# Side-chain preferences of a minibinder against an SGNH hydrolase-type esterase

The starting design was a 76-residue minibinder that laid its β-strands and loops across a surface formed mostly by loops of its target, an SGNH hydrolase-type esterase domain-containing protein. All structures and outcomes described here were predicted by computation, and none was measured.

Target sequence: MWKRFVAIGDSFTEGIGDEVEGIALKSWVDHFVQLCVDDLKYANFAKRGLVTKEIRSQQLEQALTFNPDLVSLIAGANDVLKGRWNHHAYKNDMEFMIDTLSKTDADIIIANLPDFTVRLPFSSEKKQVLKEQLLEANEVILSLSREYKLHHVDFWNHHLVNDNTLWSTDLIHPNSKGYVKVAELIFSSLPVHDSPK

Starting design: MRKKYLFGDLKITVILVFFEYAGEDFIGITITETLDGKEKVTNKGFLEDEDFEKFINDSSLPNEVKNDILEEFRKR

Computed backbone of the complex, before any changes:
């Protein structure tokens, strides 16, 4: 049973996007904590616009200082979207953060990246370049999840990616309804809370 | 732009955004139409001004809505 949750990442975890009428705009982190029902203390250090290196330099130490027993790390979309994709650099920064976090007693949630190119109005050639970069990121994420025995959440293969009602006008971020669905997916991907871990 | 419209029982919400990803500027639009509890959501992006204008002009949206969208687009 987790008591102290910290989330690090970018705008996806900060929870920016459109507010759908009747559904307040909150991060999936806020919704996730509500699903846990117990007194789960938490902090969300995620910030919009950050590439993986910046998440490492600006958020990792804050996460450790919180003394969590559960951590989420979702990163890489900005590395692709800002034209700064460097496979080696991404792998090194992700590996450093995961290795550092794994030396604590915290369980770690990691998620692969959804194929946001499906909504982008780019040429097929540009979409293929971005999709290949996402696949490289997701290979790193999967490899680390197996090596460190992380809680891996699979957005890439999930049907929510293709549901137009869940995404914001910027074509990249979930809307408020989407963040609810993201939280439900993450929660359902974890072991039963009554079981010892 | 974010604007809501009521035409009898028909509710329309429009969100129009201009943004940049991967070195490309584009136009994002979400149109939500609700009638008798049924919802239709259009969420699309455009690179070319002409494609966006054609999309709006060819749509079945009320003329007031089309005109507001095109006016906001031209002011950017």
């Amino acid at each position: 049973m987790w008591k102290r949750f910290v989330a690090i990442g970018d705008s996806f975890t900060e929870g920016i996007g459109d507010e759908v009428e009747g559904i307040a705009l909150k991060s999936w982190v806020d919704h996730f904590v509500q699903l846990c029902v117990d007194d789960l203390k938490y902090a969300n250090f995620a910030k919009r616009g950050l590439v993986t290196k910046e998440i490492r330099s600006q958020q990792l130490e804050q996460a450790l200082t919180f003394n969590p027993d559960l951590v989420s790390l979702i990163a890489g979309a900005n590395d692709v979207l800002k034209g700064r994709w460097n496979h080696h650099a991404y792998k090194n920064d992700m590996e450093f953060m995961i290795d550092t976090l794994s030396k604590t007693d915290a369980d770690i949630i990691i998620a692969n990246l959804p194929d946001f190119t499906v909504r982008l109005p780019f040429s097929s050639e540009k979409k293929q370049v971005l999709k290949e970069q996402l696949l490289e990121a997701n290979e790193v994420i999967l490899s680390l999840s197996r090596e460190y025995k992380l809680h891996h959440v699979d957005f890439w293969n999930h049907h929510l990616v293709n549901d137009n009602t869940l995404w914001s006008t910027d074509l990249i971020h979930p809307n408020s309804k989407g963040y609810v669905k993201v939280a439900e997916l993450i929660f359902s991907s974890l072991p039963v809370h009554d079981s010892p871990k | 732009m974010r604007k809501k419209y009521l035409f009898g029982d028909l509710k329309i919400t429009v969100i129009l955004v201009f943004f940049e990803y991967a070195g490309e500027d584009f136009i994002g639009i979400t149109i939500t139409e609700t009638l008798d509890g049924k919802e239709k959501v259009t969420n699309k992006g455009f690179l070319e001004d002409e494609d966006f204008e054609k999309f709006i002009n060819d749509s079945s949206l009320p003329n007031e809505v089309k005109n507001d969208i095109l006016e906001e687009f031209r002011k950017r």

At one edge, binder Arg2 hydrogen-bonded to the backbone of target Glu19, while binder Lys4 and Lys11 formed salt bridges with target Glu21. In the centre, binder Ile15, Val17 and Thr30 met target Thr169. The binder loop from Phe19 to Phe26 covered a largely hydrophobic patch that included target Leu81, Pro121, Phe122, Leu171 and Ile172. Each step was compared with the running best, initially this design, and only mutations from steps that ranked better were kept.

## The acidic edge and the salt bridge to target Lys126

Step 1, K11L/I29R, produced a large predicted loss. Binder Lys11 had paired with target Glu21, and binder Ile29 had only grazed target Thr169. The variant could not be placed reliably on the target, so its contacts offered no way to apportion the loss.

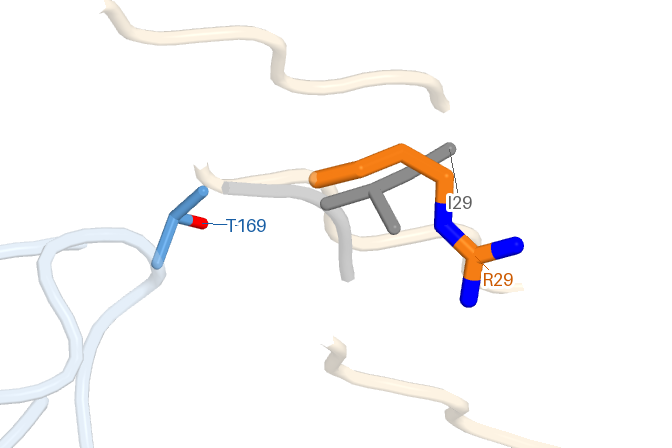
I29R near target Thr169, with the old side chain in gray, the new one in orange and the target in blue. In every panel, a dashed line is a polar contact in that particular model; some don't hold up in repeat predictions, and the text doesn't count them.

In step 2, R2K/K4E reduced predicted binding. Binder Lys2 preserved the hydrogen bond to target Glu19, but Glu4 lost the salt bridge, and binder Val41 left target Thr165. Placing a carboxylate near target Glu21 was the likelier cause, although neither mutation was tested alone.

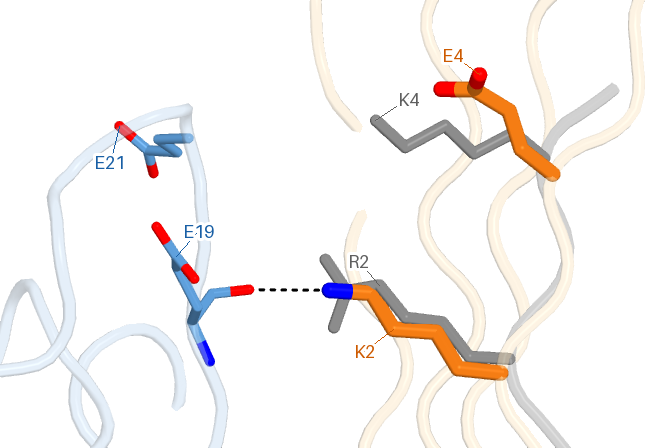
R2K/K4E with target Glu19 and Glu21.

Predicted binding was essentially unchanged by E24D in step 3. The shorter aspartate no longer packed against target Lys126, but it kept the salt bridge to that residue and still touched target Phe122, so the extra methylene of glutamate appeared dispensable.

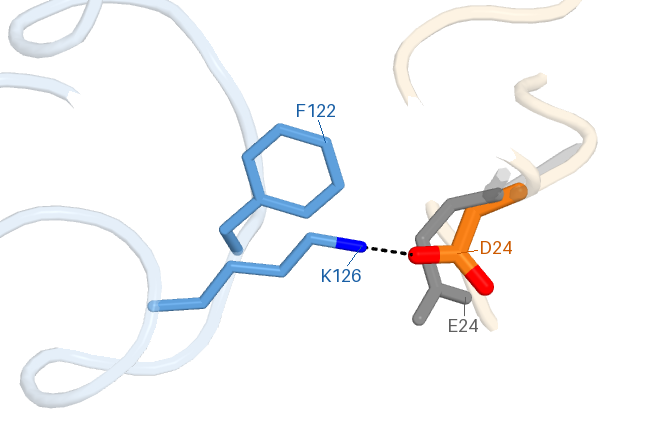
E24D with target Phe122 and Lys126.

## The central strands and the hydrophobic patch

Step 4, T30K/V41T, ranked far worse. Binder Lys30 exchanged the threonine's hydrogen bond to target Thr169 for a salt bridge with target Asp18 and a bond to the backbone of target Trp167. Binder Thr41 lost the valine's contact with target Thr165, and the salt bridge from binder Lys4 also disappeared. Accommodating a long side chain at the centre may have disturbed the surrounding fit.

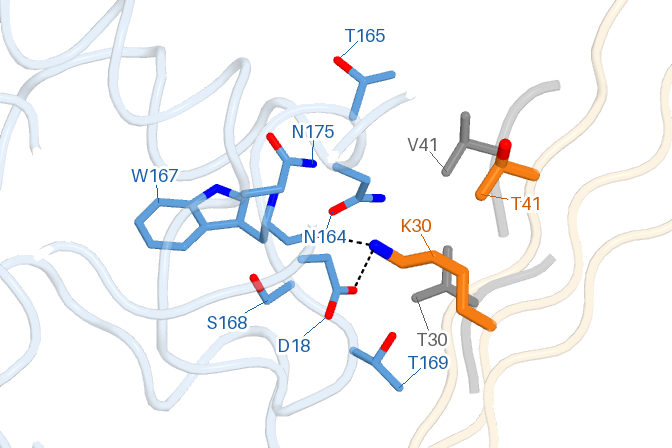
T30K/V41T with target residues including Asp18, Thr165, Trp167 and Thr169.

Y21V/V41T scored about level with the running best in step 5. Binder Val21 retained the tyrosine's packing against target Leu81 and Ile172 and touched target Phe122 instead of Asp170. The contact with target Thr165 was lost again, this time without net cost, which suggested that T30K had been the main liability in step 4.

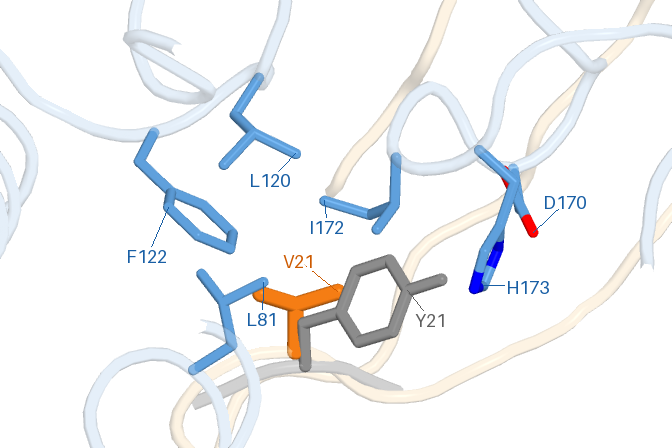
Y21V with target residues including Leu81, Phe122, Asp170 and Ile172.

## The margins at target Glu21 and Pro121

In step 6, T13I/F73L improved predicted binding, and both mutations were carried forward. Binder Ile13 packed against target Glu21, where threonine had made no stable contact, plausibly by covering the aliphatic part of the glutamate. Binder position 73 lay in a helix and had no lasting target contact before or after, but an indirect contribution could not be excluded.

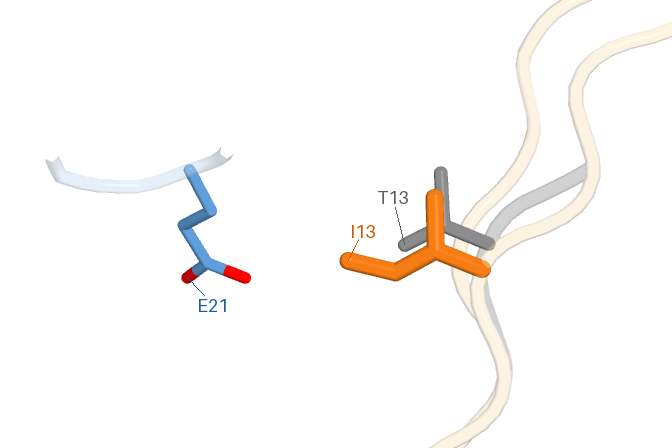
T13I with target Glu21.

Step 7, L47N, gave a predicted gain and became the running best. In this binder loop, leucine had rested on target Pro121 and Phe122. Asparagine stayed against Pro121 and added a hydrogen bond to its backbone, suggesting that an amide suited this spot better than a purely hydrophobic group of similar size.

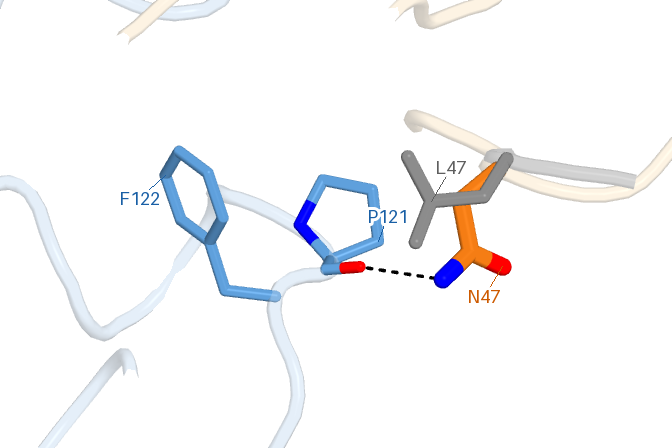
L47N with target Pro121 and Phe122.

## The surface over target Thr169 and its flanks

The calculation disfavored T30S in step 8. Serine in the binder's third strand kept the hydrogen bond to target Thr169 and packed against it, so the contacts did not explain the loss. Threonine's greater preference for β-strands may have mattered.

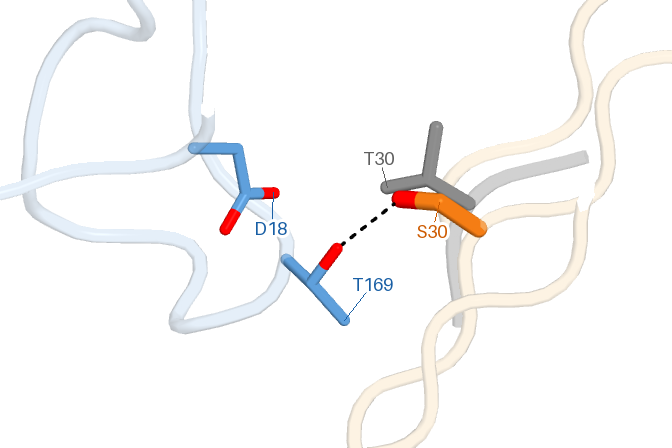
T30S with target Asp18 and Thr169.

Step 9, D25K, left the ranking about the same. Neither side chain at this binder loop position engaged the target consistently, which probably explained why a charge reversal was tolerated.

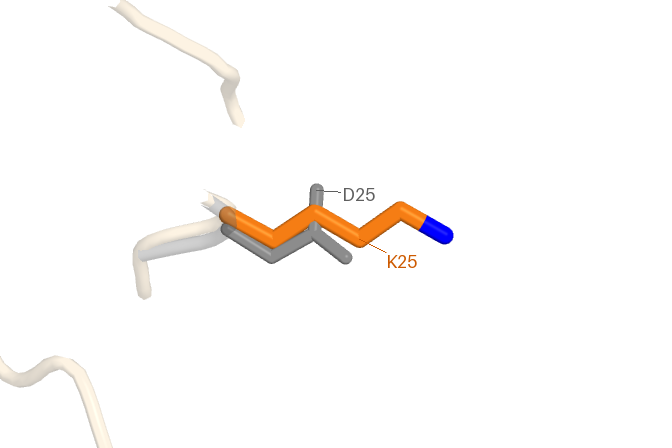
D25K, with no target residue close enough to be drawn.

I13K/N47D scored far below the running best in step 10. Binder Lys13 gave up the packing against target Glu21, and the neighbouring polar contacts of binder Arg2 and Lys11 were lost. Binder Asp47 still touched target Pro121 but no longer bonded to its backbone, as expected if that bond required asparagine's donor group. Either mutation could have contributed.

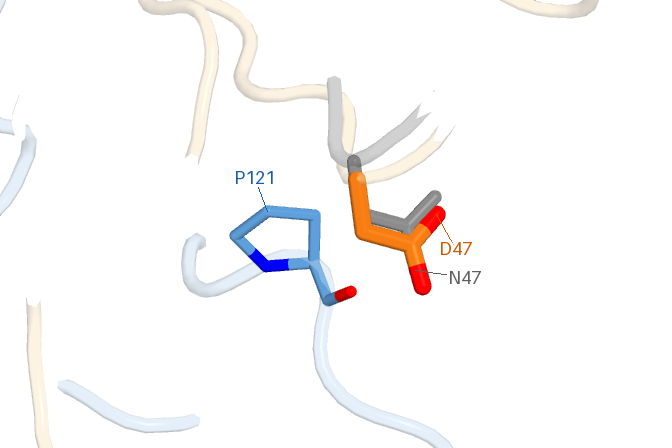
N47D with target Pro121.

Step 11, G28T/N47L, brought a large predicted loss. Binder Leu47 regained target Phe122 but forfeited the bond to target Pro121, undoing step 7. Binder Thr28 added a hydrogen bond to the backbone of target Thr169, which glycine had scarcely reached, and packed against target Thr169 and Leu171. Binder Phe19 lost its own contact with that leucine, so crowding may have compounded the reversal.

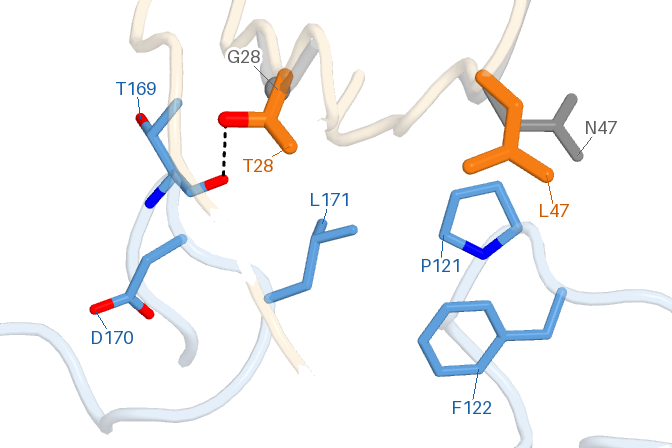
G28T/N47L with target Pro121, Phe122, Thr169, Asp170 and Leu171.

## The loop over the hydrophobic patch and the adjoining strands

In step 12, F19P/D25K ranked better, and both mutations were retained. Binder Phe19 had touched target Leu120, Asp170 and Leu171, whereas proline touched only Asp170. Binder Tyr21 gained a hydrogen bond to that aspartate, binder Ala22 and Phe26 reached target Leu130 and Leu120 respectively, and binder Glu24 lost its salt bridge. Because D25K alone had been neutral, proline was the probable source of the gain, perhaps by restricting the loop to a favorable shape.

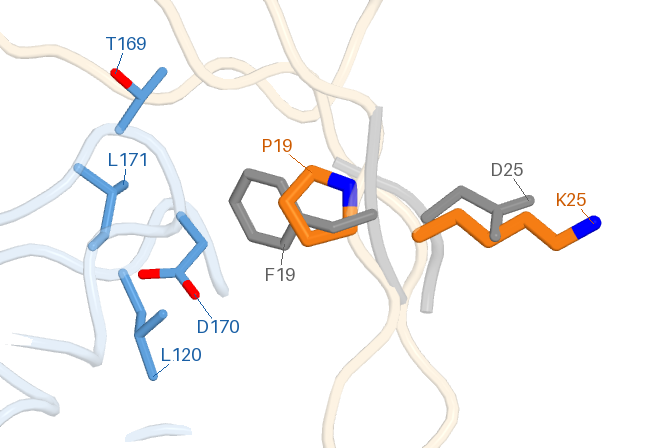
F19P/D25K with target Leu120, Thr169, Asp170 and Leu171.

E24I made little difference to predicted binding in step 13. Isoleucine kept the contact with target Phe122 and added packing against target Lys126, while the backbone of binder Ala22 lost its bond to that lysine. An acid at binder position 24 thus seemed optional.

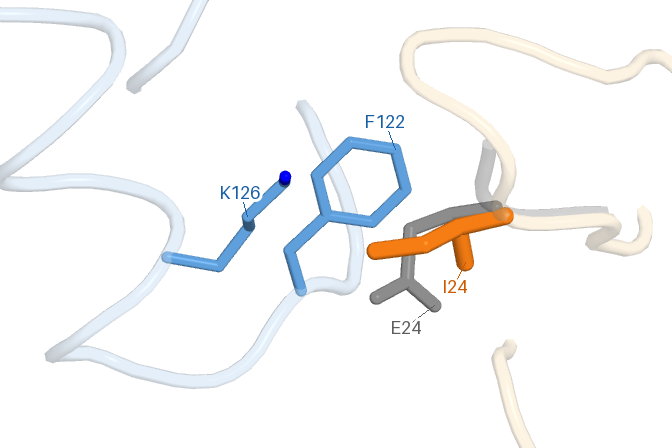
E24I with target Phe122 and Lys126.

Step 14, Y21L, ranked alongside the running best. Leucine touched only target Ile172, giving up the tyrosine's contacts with target Leu81 and Asp170. The hydrogen bond acquired in step 12 was apparently not essential.

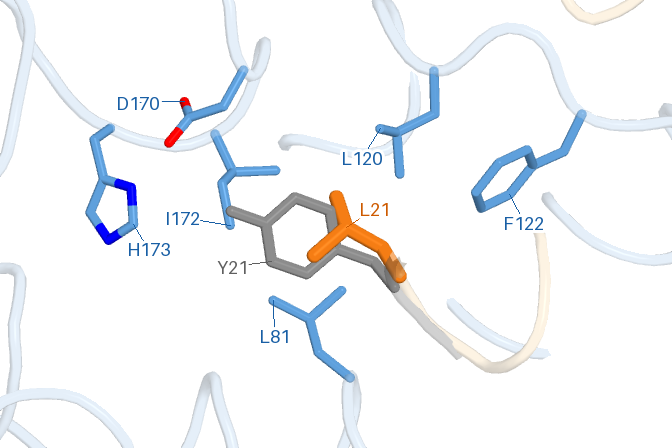
Y21L with target residues including Leu81, Asp170 and Ile172.

With I13V in step 15, predicted binding was about unchanged. The shorter valine only brushed target Glu21, so a hydrophobic, β-branched residue in the binder's second strand may have mattered more than close packing.

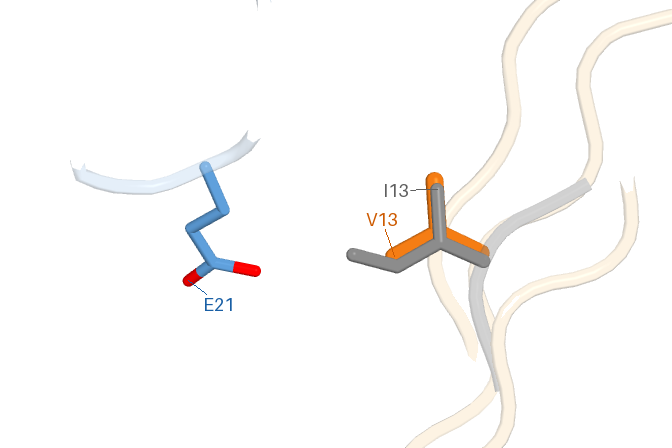
I13V with target Glu21.

Y21V yielded neither a clear predicted gain nor a loss in step 16. Valine relinquished target Asp170 but packed against target Leu81, Leu120, Phe122 and Ile172. As in steps 5 and 14, the patch appeared to accept an aliphatic group in place of the ring.

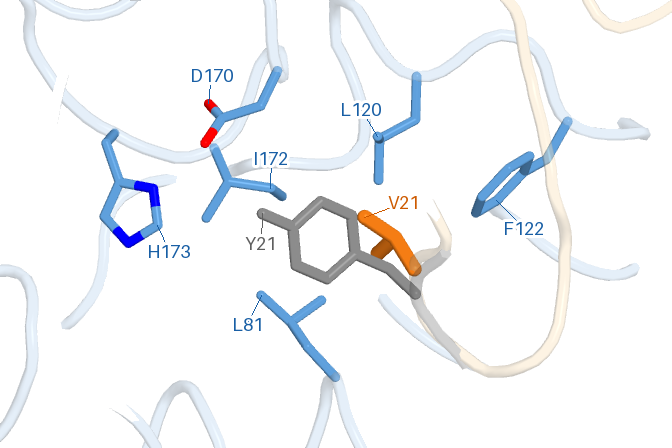
Y21V with target residues including Leu81, Leu120, Phe122 and Ile172.

Step 17, A22V/N43W, reduced predicted binding. Binder Val22 packed more widely than alanine but lost the backbone hydrogen bond to target Lys126. In the binder's fourth strand, Trp43 lay against target Arg119, Asn164, Trp167, Ser168 and Leu171, where asparagine had made only glancing contact. Binder Lys4 and Ile13 both lost hold of target Glu21, suggesting that the added bulk shifted the binder away from the acidic edge.

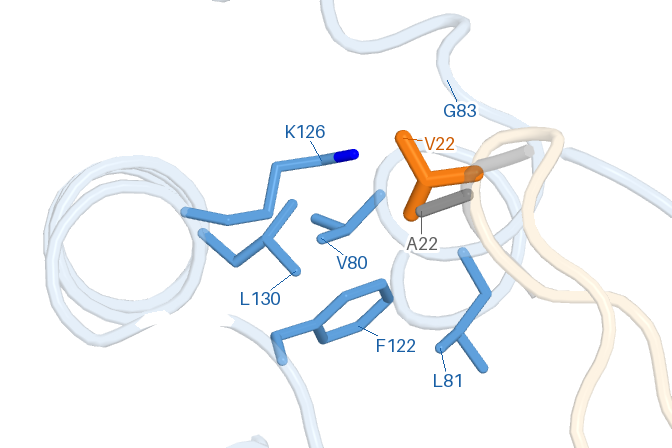
A22V with target residues including Leu81, Phe122, Lys126 and Leu130.

## The interface as a whole

The best design was that of step 12, carrying T13I/F19P/D25K/L47N/F73L. It ranked far better than the start, and its interface was predicted with confidence.

Final design: MRKKYLFGDLKIIVILVFPEYAGEKFIGITITETLDGKEKVTNKGFNEDEDFEKFINDSSLPNEVKNDILEELRKR

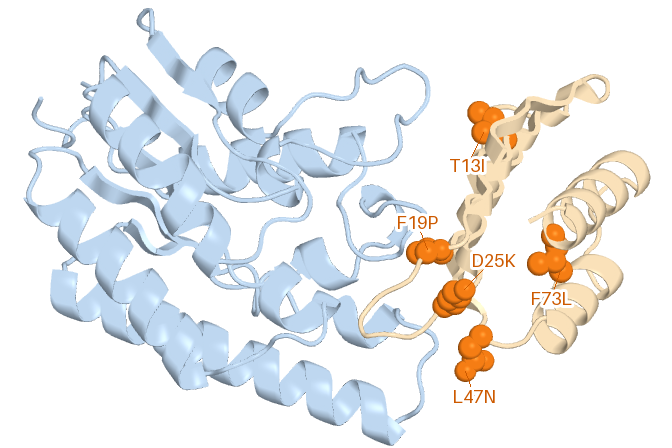
The final complex, with the target in pale blue, the binder in pale orange and the side chains that differ from the start as orange spheres.

At the acidic edge, the predictions favored basic residues at binder positions 2, 4 and 11, with isoleucine or valine at 13. Over target Thr169 they favored threonine at binder position 30, alongside binder Gly28 and the hydrophobic Ile15 and Val17, though the last two were never varied. At the hydrophobic patch, the preferred binder had proline at 19, tyrosine, leucine or valine at 21, alanine at 22 with its backbone hydrogen bonds, and the unvaried Phe26, while Asn47 bonded to the backbone of target Pro121. Binder positions 24 and 25 tolerated changes of charge.

The calculation disfavored serine at binder position 30 and, in paired mutations, loss of the lysine at 4 or 11, lysine at 13 or 30, arginine at 29, replacement of Asn47, and added bulk at 22, 28 or 43. Larger side chains often made new contacts locally, but the variants carrying them tended to lose established ones elsewhere.